# Editing a nanobody against a polymer-forming cytoskeletal protein

The target is a polymer-forming cytoskeletal protein, or possibly one domain of it, from unclassified Flavobacteriaceae.

Target: MNNSEISGRYSHIESTTKFKGDIISDADFRIDGELDGNIKTKGKLIVGKSGKLNGTIECDAADIEGLVNGTLKVTNTLSLKSSSKIDGDIYIGKLIVEGGAKFNANCSMRSADRNALKNISKFAKPHEKTA

Starting nanobody: QVQLQESGGGSVQAGGSLRLSCVASGSDFFIFGMDWYRQAPGKQRELVAGITMLDRTEYGDFVKGRFTISRDNAKNTVYLQMDSLKPEDTAVYYCAADIALPGEDGELYWGHGTQVTVSS

This is the structural model for those sequences.
């Protein structure tokens, strides 16, 4: 399965474009140019091989082939392709890393217990949780 | 160390409204998502509402459009706007959050609860 492709509606920063600023979208998004800033989308983000992002990504899923310097906040799956380079922090549900991917990043995975709890309605004594 | 603190509970007449707040406080941390649960005497704890970092929401079946969850990421705060309150909504309401401390995976944290009482 080629997770680097977006089918259907999407927005695109072409390879010749440098954008400084913040992007908010409901659509899938592809970056082949440069983004200096933040992007939040409810869809999938692809950073292509020629793509470069300095800033923060917030999205549902991401395929990274290019360069990201900053923070990736991905609700579900982050896929790091063989050509990718990540420097910063990642917060994710699931991580897929191809051989050759380079990253210098702290990785935090979401808790599996949150969904498990929603499926289990049991009496429990209320208490504050500490790490 | 991270703590969750609920506020906004109290007593109201049926048909009234309340707005609950839950603030996550502490040093450097990241929130994957936040939820409201409730527990009435003699009943099981049940999900009221949940919200993710992309503002996707879900609600317990009993809510039927009466409650709205929202968040303010800048303040690490989640809100529960409760409208058209009914006596059966009387319960202790708990905030829960999936929080990652520096260098660690997410874990569930709980507030101490806030009482909501709806009189007929």
């Amino acid at each position: 399965m080629n997770n680097s492709e977006i089918s259907g509606r999407y927005s695109h920063i072409e390879s010749t474009t440098k954008f400084k600023g913040d992007i908010i979208s409901d659509a899938d998004f592809r970056i082949d140019g440069e983004l200096d800033g933040n992007i939040k989308t409810k869809g999938k983000l692809i950073v292509g091989k020629s793509g470069k992002l300095n800033g923060t990504i917030e999205c549902d899923a991401a395929d990274i082939e290019g360069l990201v310097n900053g923070t990736l906040k991905v609700t579900n799956t982050l896929s790091l392709k063989s050509s990718s380079k990540i420097d910063g922090d990642i917060y994710i549900g699931k991580l897929i890393v191809e051989g050759g991917a380079k990253f210098n990043a702290n990785c935090s995975m979401r808790s599996a217990d949150r969904n498990a709890l929603k499926n289990i309605s049991k009496f429990a004594k209320p208490h504050e949780k500490t790490a | 160390q991270v703590q969750l603190q609920e506020s906004g509970g109290g007593s109201v007449q049926a048909g009234g409204s309340l707005r609950l707040s839950c603030v996550a406080s502490g040093s450097d941390f990241f929130i994957f998502g936040m939820d409201w649960y409730r527990q009435a005497p003699g009943k099981q704890r049940e999900l009221v509402a949940g919200i993710t970092m992309l503002d996707r929401t879900e609600y317990g079946d009993f809510v039927k459009g009466r409650f709205t969850i929202s968040r303010d990421n800048a303040k690490n705060t989640v809100y529960l706007q409760m409208d058209s309150l009914k006596p059966e909504d009387t319960a202790v309401y708990y905030c829960a959050a999936d929080i990652a401390l520096p260098g660690e995976d997410g874990e569930l944290y709980w507030g101490h609860g806030t009482q909501v009482t709806v009189s007929s």

Numbering is sequential along each chain and follows no antibody scheme. Every structure and outcome here is computed, and none is measured.

## The site

The target presents strands carrying K40, E58, K73, Y91 and S108, nearby loops, and a helical stretch with R114, L117 and K118. The binder's CDR1 lies against Y91, its CDR2 reaches K40 and K73, and its CDR3 follows S108 to S111. Binder framework residues Y37 and W110 rest on target L117.

Each variant is built on and compared with the baseline, the best design so far.

## F32M, I51S, D98E and A100L

These edits are predicted to destabilize the complex severely. In the baseline, binder F32 contacts target Y91, I92 and S108 to R110, while binder D98 hydrogen-bonds to the target's S111 backbone. The variant has no reliable pose, so the damaging change cannot be traced.

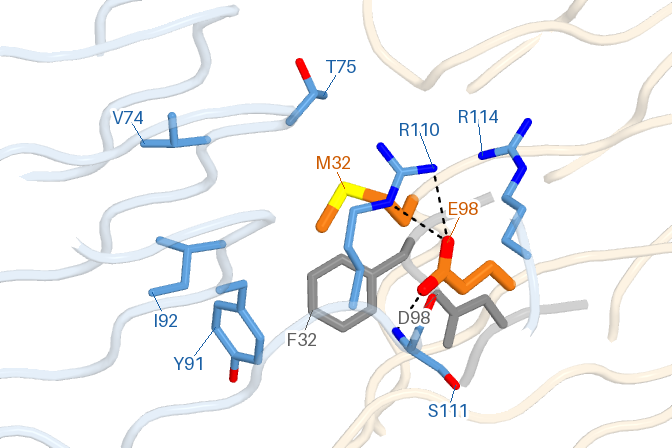
F32M and D98E near target Y91, R110 and S111, with old side chains in gray, new ones in orange and target residues in blue. Throughout, dashed lines are the polar contacts of just the one model drawn; the text goes by what most predictions agree on, which may be fewer bonds.

## L54K and E107L

The prediction is strong destabilization. In CDR2, L54 lies against target K40, E58, C59 and D60, whereas lysine keeps only D60, through a salt bridge. Binder D55 also loses its bridge to target K40, perhaps because a new positive charge is unwelcome nearby. Binder position 107 only grazes the target either way.

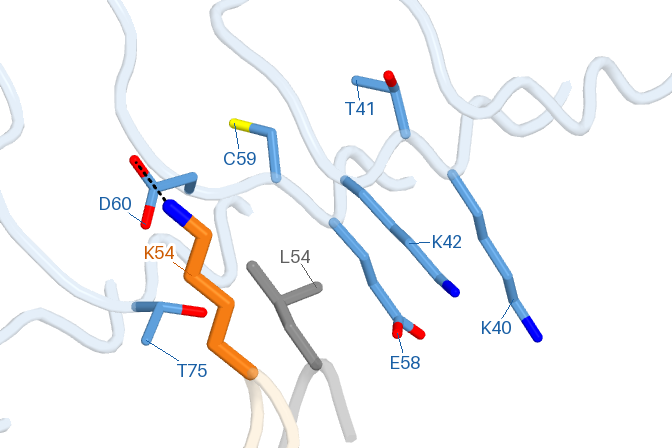
L54K beside target K40, E58, C59 and D60.

## G33L and D98L

This pair is predicted to destabilize the complex greatly, leaving no dependable pose. Binder G33 sits close to target R114, where leucine may not fit. Leucine at binder position 98 also cannot supply the side-chain hydrogen bond to target S111.

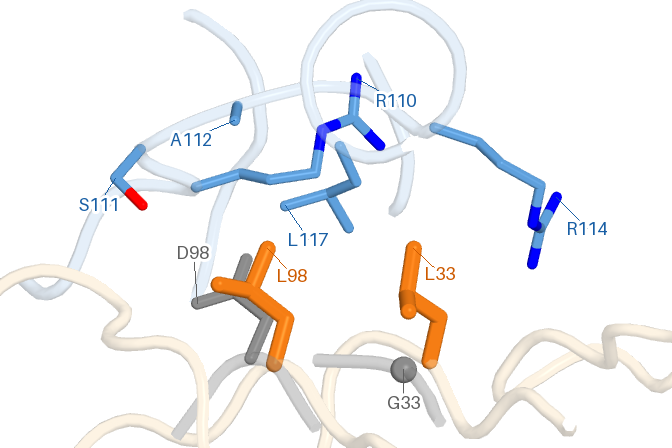
G33L and D98L near target R110, S111 and R114.

## F30L and F32M

Strong destabilization is predicted, again without a trustworthy pose. Both CDR1 phenylalanines contact target Y91, and F30 also meets target K73. The replacements remain hydrophobic, which suggests that ring shape matters at one or both positions.

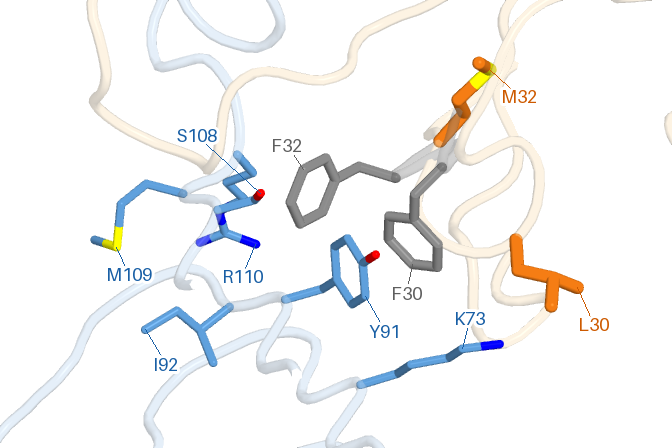
F30L and F32M laid onto the baseline pose, near target K73, Y91 and R110.

## M53F and R56G

Together these edits are predicted to stabilize the complex. In CDR2, F53 keeps methionine's contacts with target K73, V74 and T75 and adds target E58, plausibly because a broad ring covers more strand surface. Glycine gives up arginine's salt bridge to target D60 and its hydrogen bond to the K42 backbone. The pair wins despite that loss and enters the baseline.

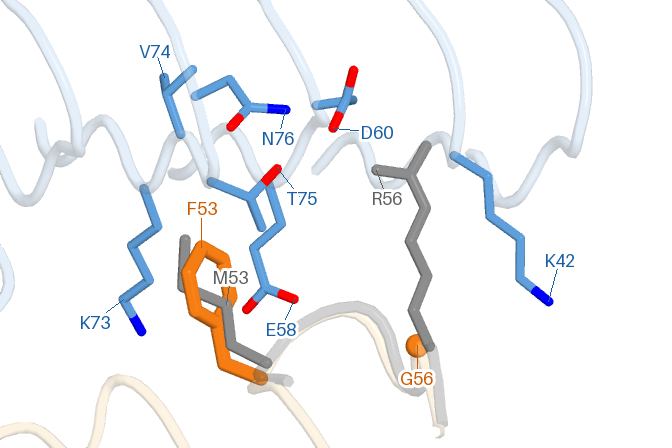
M53F and R56G near target K42, E58, D60, K73 and T75.

## F30D, I51Q, D105T and G106T

The complex is predicted to be heavily destabilized, and no credible pose emerges. Binder F30 gives up its ring to a charged group. In CDR3, D105 and G106 both hydrogen-bond to the target's M109 backbone, an arrangement that branched threonines might distort.

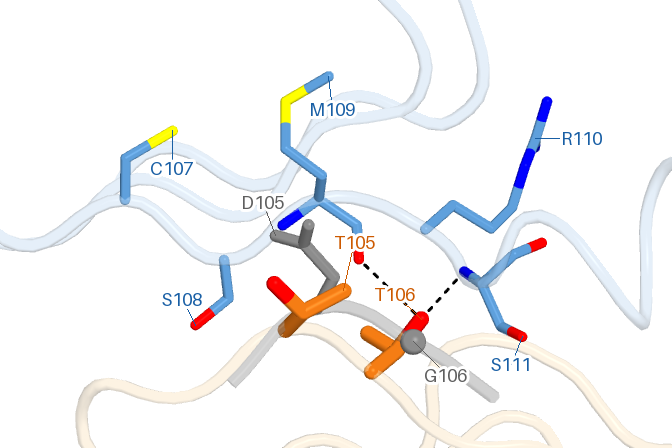
D105T and G106T beside target S108, M109 and R110.

## G33A, D98E, G106A and E107K

This combination is predicted to stabilize the complex. Binder A33 now packs against target R114. In CDR3, the longer E98 forms a salt bridge with target R110 while keeping the bond to S111. Binder A106 retains the backbone pairing with target M109 and adds contact with R110. Binder L101 and G103 also gain backbone hydrogen bonds to target S108.

There are costs: binder position 107 loses a baseline salt bridge to target K129, D35 loses one to target K118, and I51 loses its bond to target R114. Small extensions may fit this surface better, but no edit earns the credit alone. All four are carried forward.

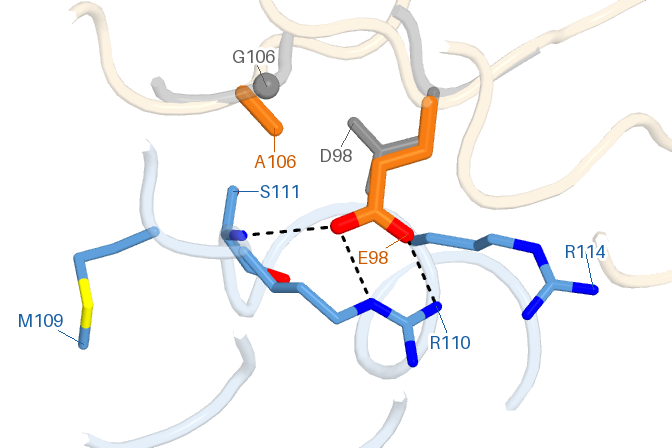
D98E and G106A beside target M109, R110, S111 and R114.

## F53S, L101G, P102A and G103Y

These changes are predicted to destabilize the complex. Binder S53 hydrogen-bonds to target K40 and E58 but abandons the ring's packing over K73 to T75. In CDR3, Y103 touches target N106 and loses the backbone bond to S108, while positions 101 and 102 keep similar contacts. The new interactions apparently do not repay the losses.

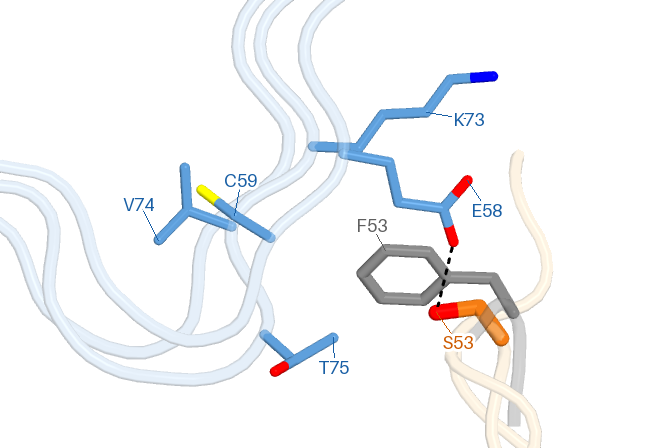
F53S near target E58, K73, V74 and T75.

## E58I and A100F

Destabilization is predicted for this pair. Binder F100 extends alanine's contact with target Y91 to S108, M109 and R110. However, isoleucine removes the salt bridge from binder E58 to target K118, and framework contacts with target K118 and A124 disappear. Weaker hold on the helical region may outweigh the added packing.

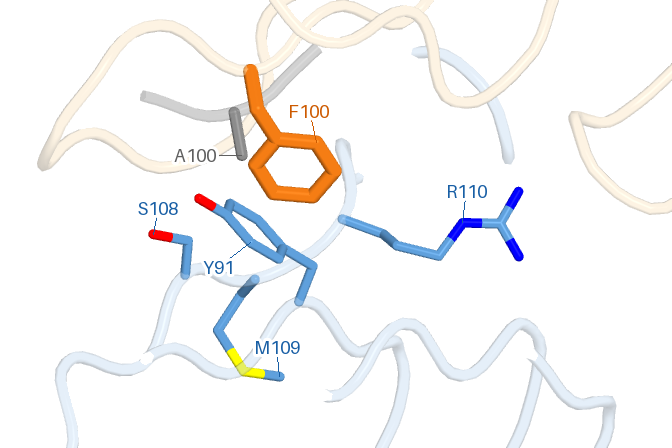
A100F against target Y91, S108, M109 and R110.

## A33N and A106R

The pair is predicted to destabilize the complex sharply, with no convincing pose. The binder's alanines lie against target R114 and R110, respectively. Larger side chains may crowd these spots, and R106 would bring a positive charge next to target R110.

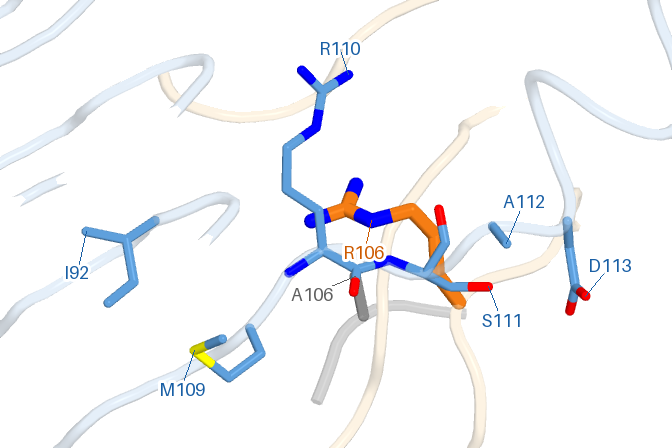
A106R laid onto the baseline pose, near target M109, R110 and S111.

## A33Q, G50D, L54N and A100I

A large destabilization is predicted. Binder Q33 hydrogen-bonds to target R110 and R114, D50 forms salt bridges with target R114 and K118, and I100 adds contact with target S108. Yet binder N54 trades most of leucine's packing for a bond to the target's T41 backbone. The pose shifts and framework contacts are lost, so these attractive polar pairs may come at the expense of overall fit.

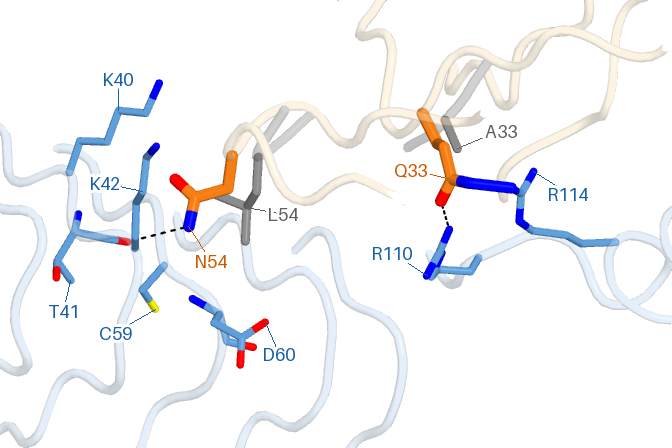
A33Q and L54N near target T41, C59, R110 and R114.

## A100Q, P102T, G103Q and D105F

These CDR3 edits are predicted to destabilize the complex severely. Baseline G103 and D105 hydrogen-bond to target S108 and M109. Bulkier residues and the loss of proline could reshape the loop, but without a reliable pose that remains conjecture.

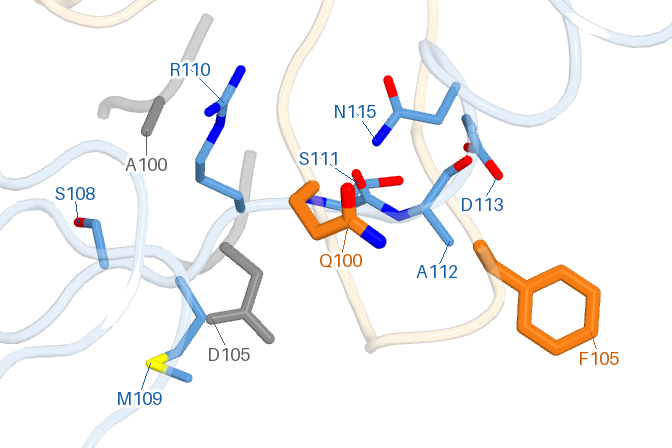
A100Q and D105F laid onto the baseline pose, near target S108 to S111.

## D35I and G50P

Here the prediction is major destabilization, with no dependable pose. Isoleucine cannot replace the salt bridge between binder D35 and target R114. Proline may also strain the binder's backbone at the start of CDR2.

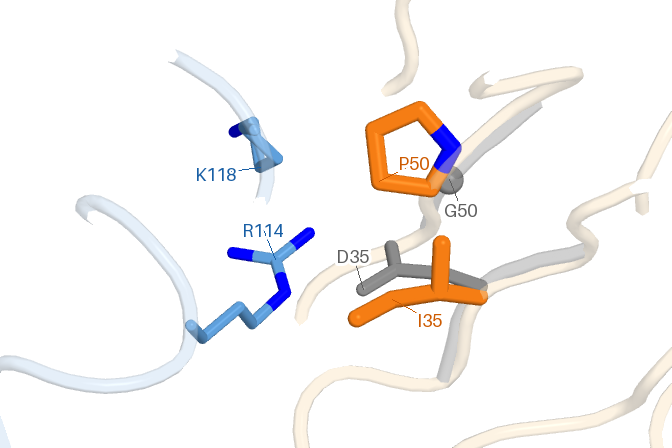
D35I and G50P laid onto the baseline pose, near target R114 and K118.

## G56R and P102R

The two arginines are predicted to stabilize the complex. Binder R56 restores the starting residue and its hydrogen bond to the target's K42 backbone, though not the D60 salt bridge. In CDR3, P102 only brushes the target, whereas R102 reaches target D89 and forms a salt bridge. Either could explain the gain, and both join the baseline.

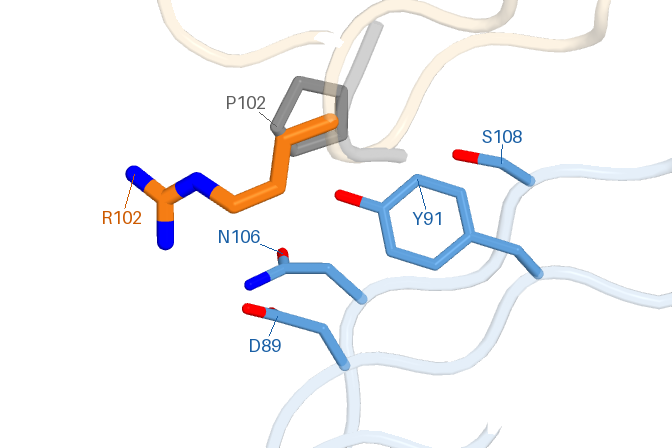
P102R near target D89, Y91, N106 and S108.

## F53Y and E58S

This variant is predicted to destabilize the complex strongly. Binder Y53 gains hydrogen bonds to target C59, K73 and T75 but loses contact with V74. Binder S58 surrenders glutamate's salt bridges to target R114 and K118. Those lost charge pairs are a plausible cause, although a cost of burying the tyrosine hydroxyl cannot be excluded.

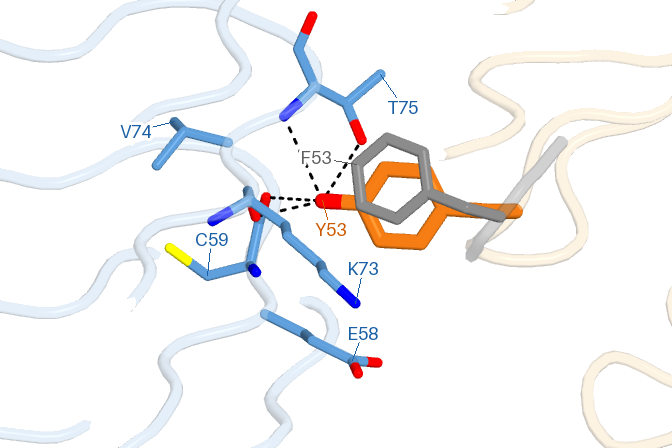
F53Y beside target E58, C59, K73, V74 and T75.

## The resulting design

The best design is the G56R and P102R variant. Relative to the start, it carries G33A, M53F, D98E, P102R, G106A and E107K. Its interface is modelled with confidence, and its complex is predicted to be far more stable.

Final nanobody: QVQLQESGGGSVQAGGSLRLSCVASGSDFFIFAMDWYRQAPGKQRELVAGITFLDRTEYGDFVKGRFTISRDNAKNTVYLQMDSLKPEDTAVYYCAAEIALRGEDAKLYWGHGTQVTVSS

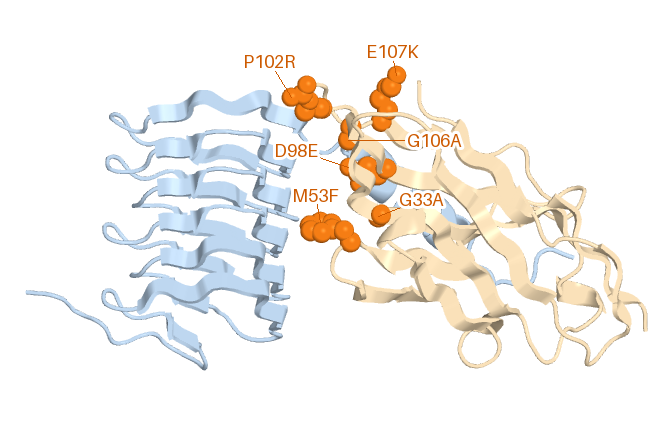
The whole final complex, with the target pale blue, the binder pale orange and side chains that differ from the start as orange spheres.

## What this target wants

Because every variant combines edits, preferences at single positions are inferences. Over the strands, the predictions favor hydrophobic cover: binder F30 and F32 at target Y91, F53 over target K73 to T75, and L54 between target K40 and D60. Binder Y37 and W110 remain against target L117.

They also favor matched charges, with binder D35, E58 and E98 facing target R114, K118 and R110, D55 facing target K40, and R102 facing target D89. Alanine suits binder positions 33 and 106, and the CDR3 backbone should stay bonded to target S108 and M109.

The predictions argue against bulk at binder positions 33, 103 and 106, removing the CDR1 rings, neutralizing the acids that face the target's basic patch, and trading CDR2 packing for isolated polar contacts.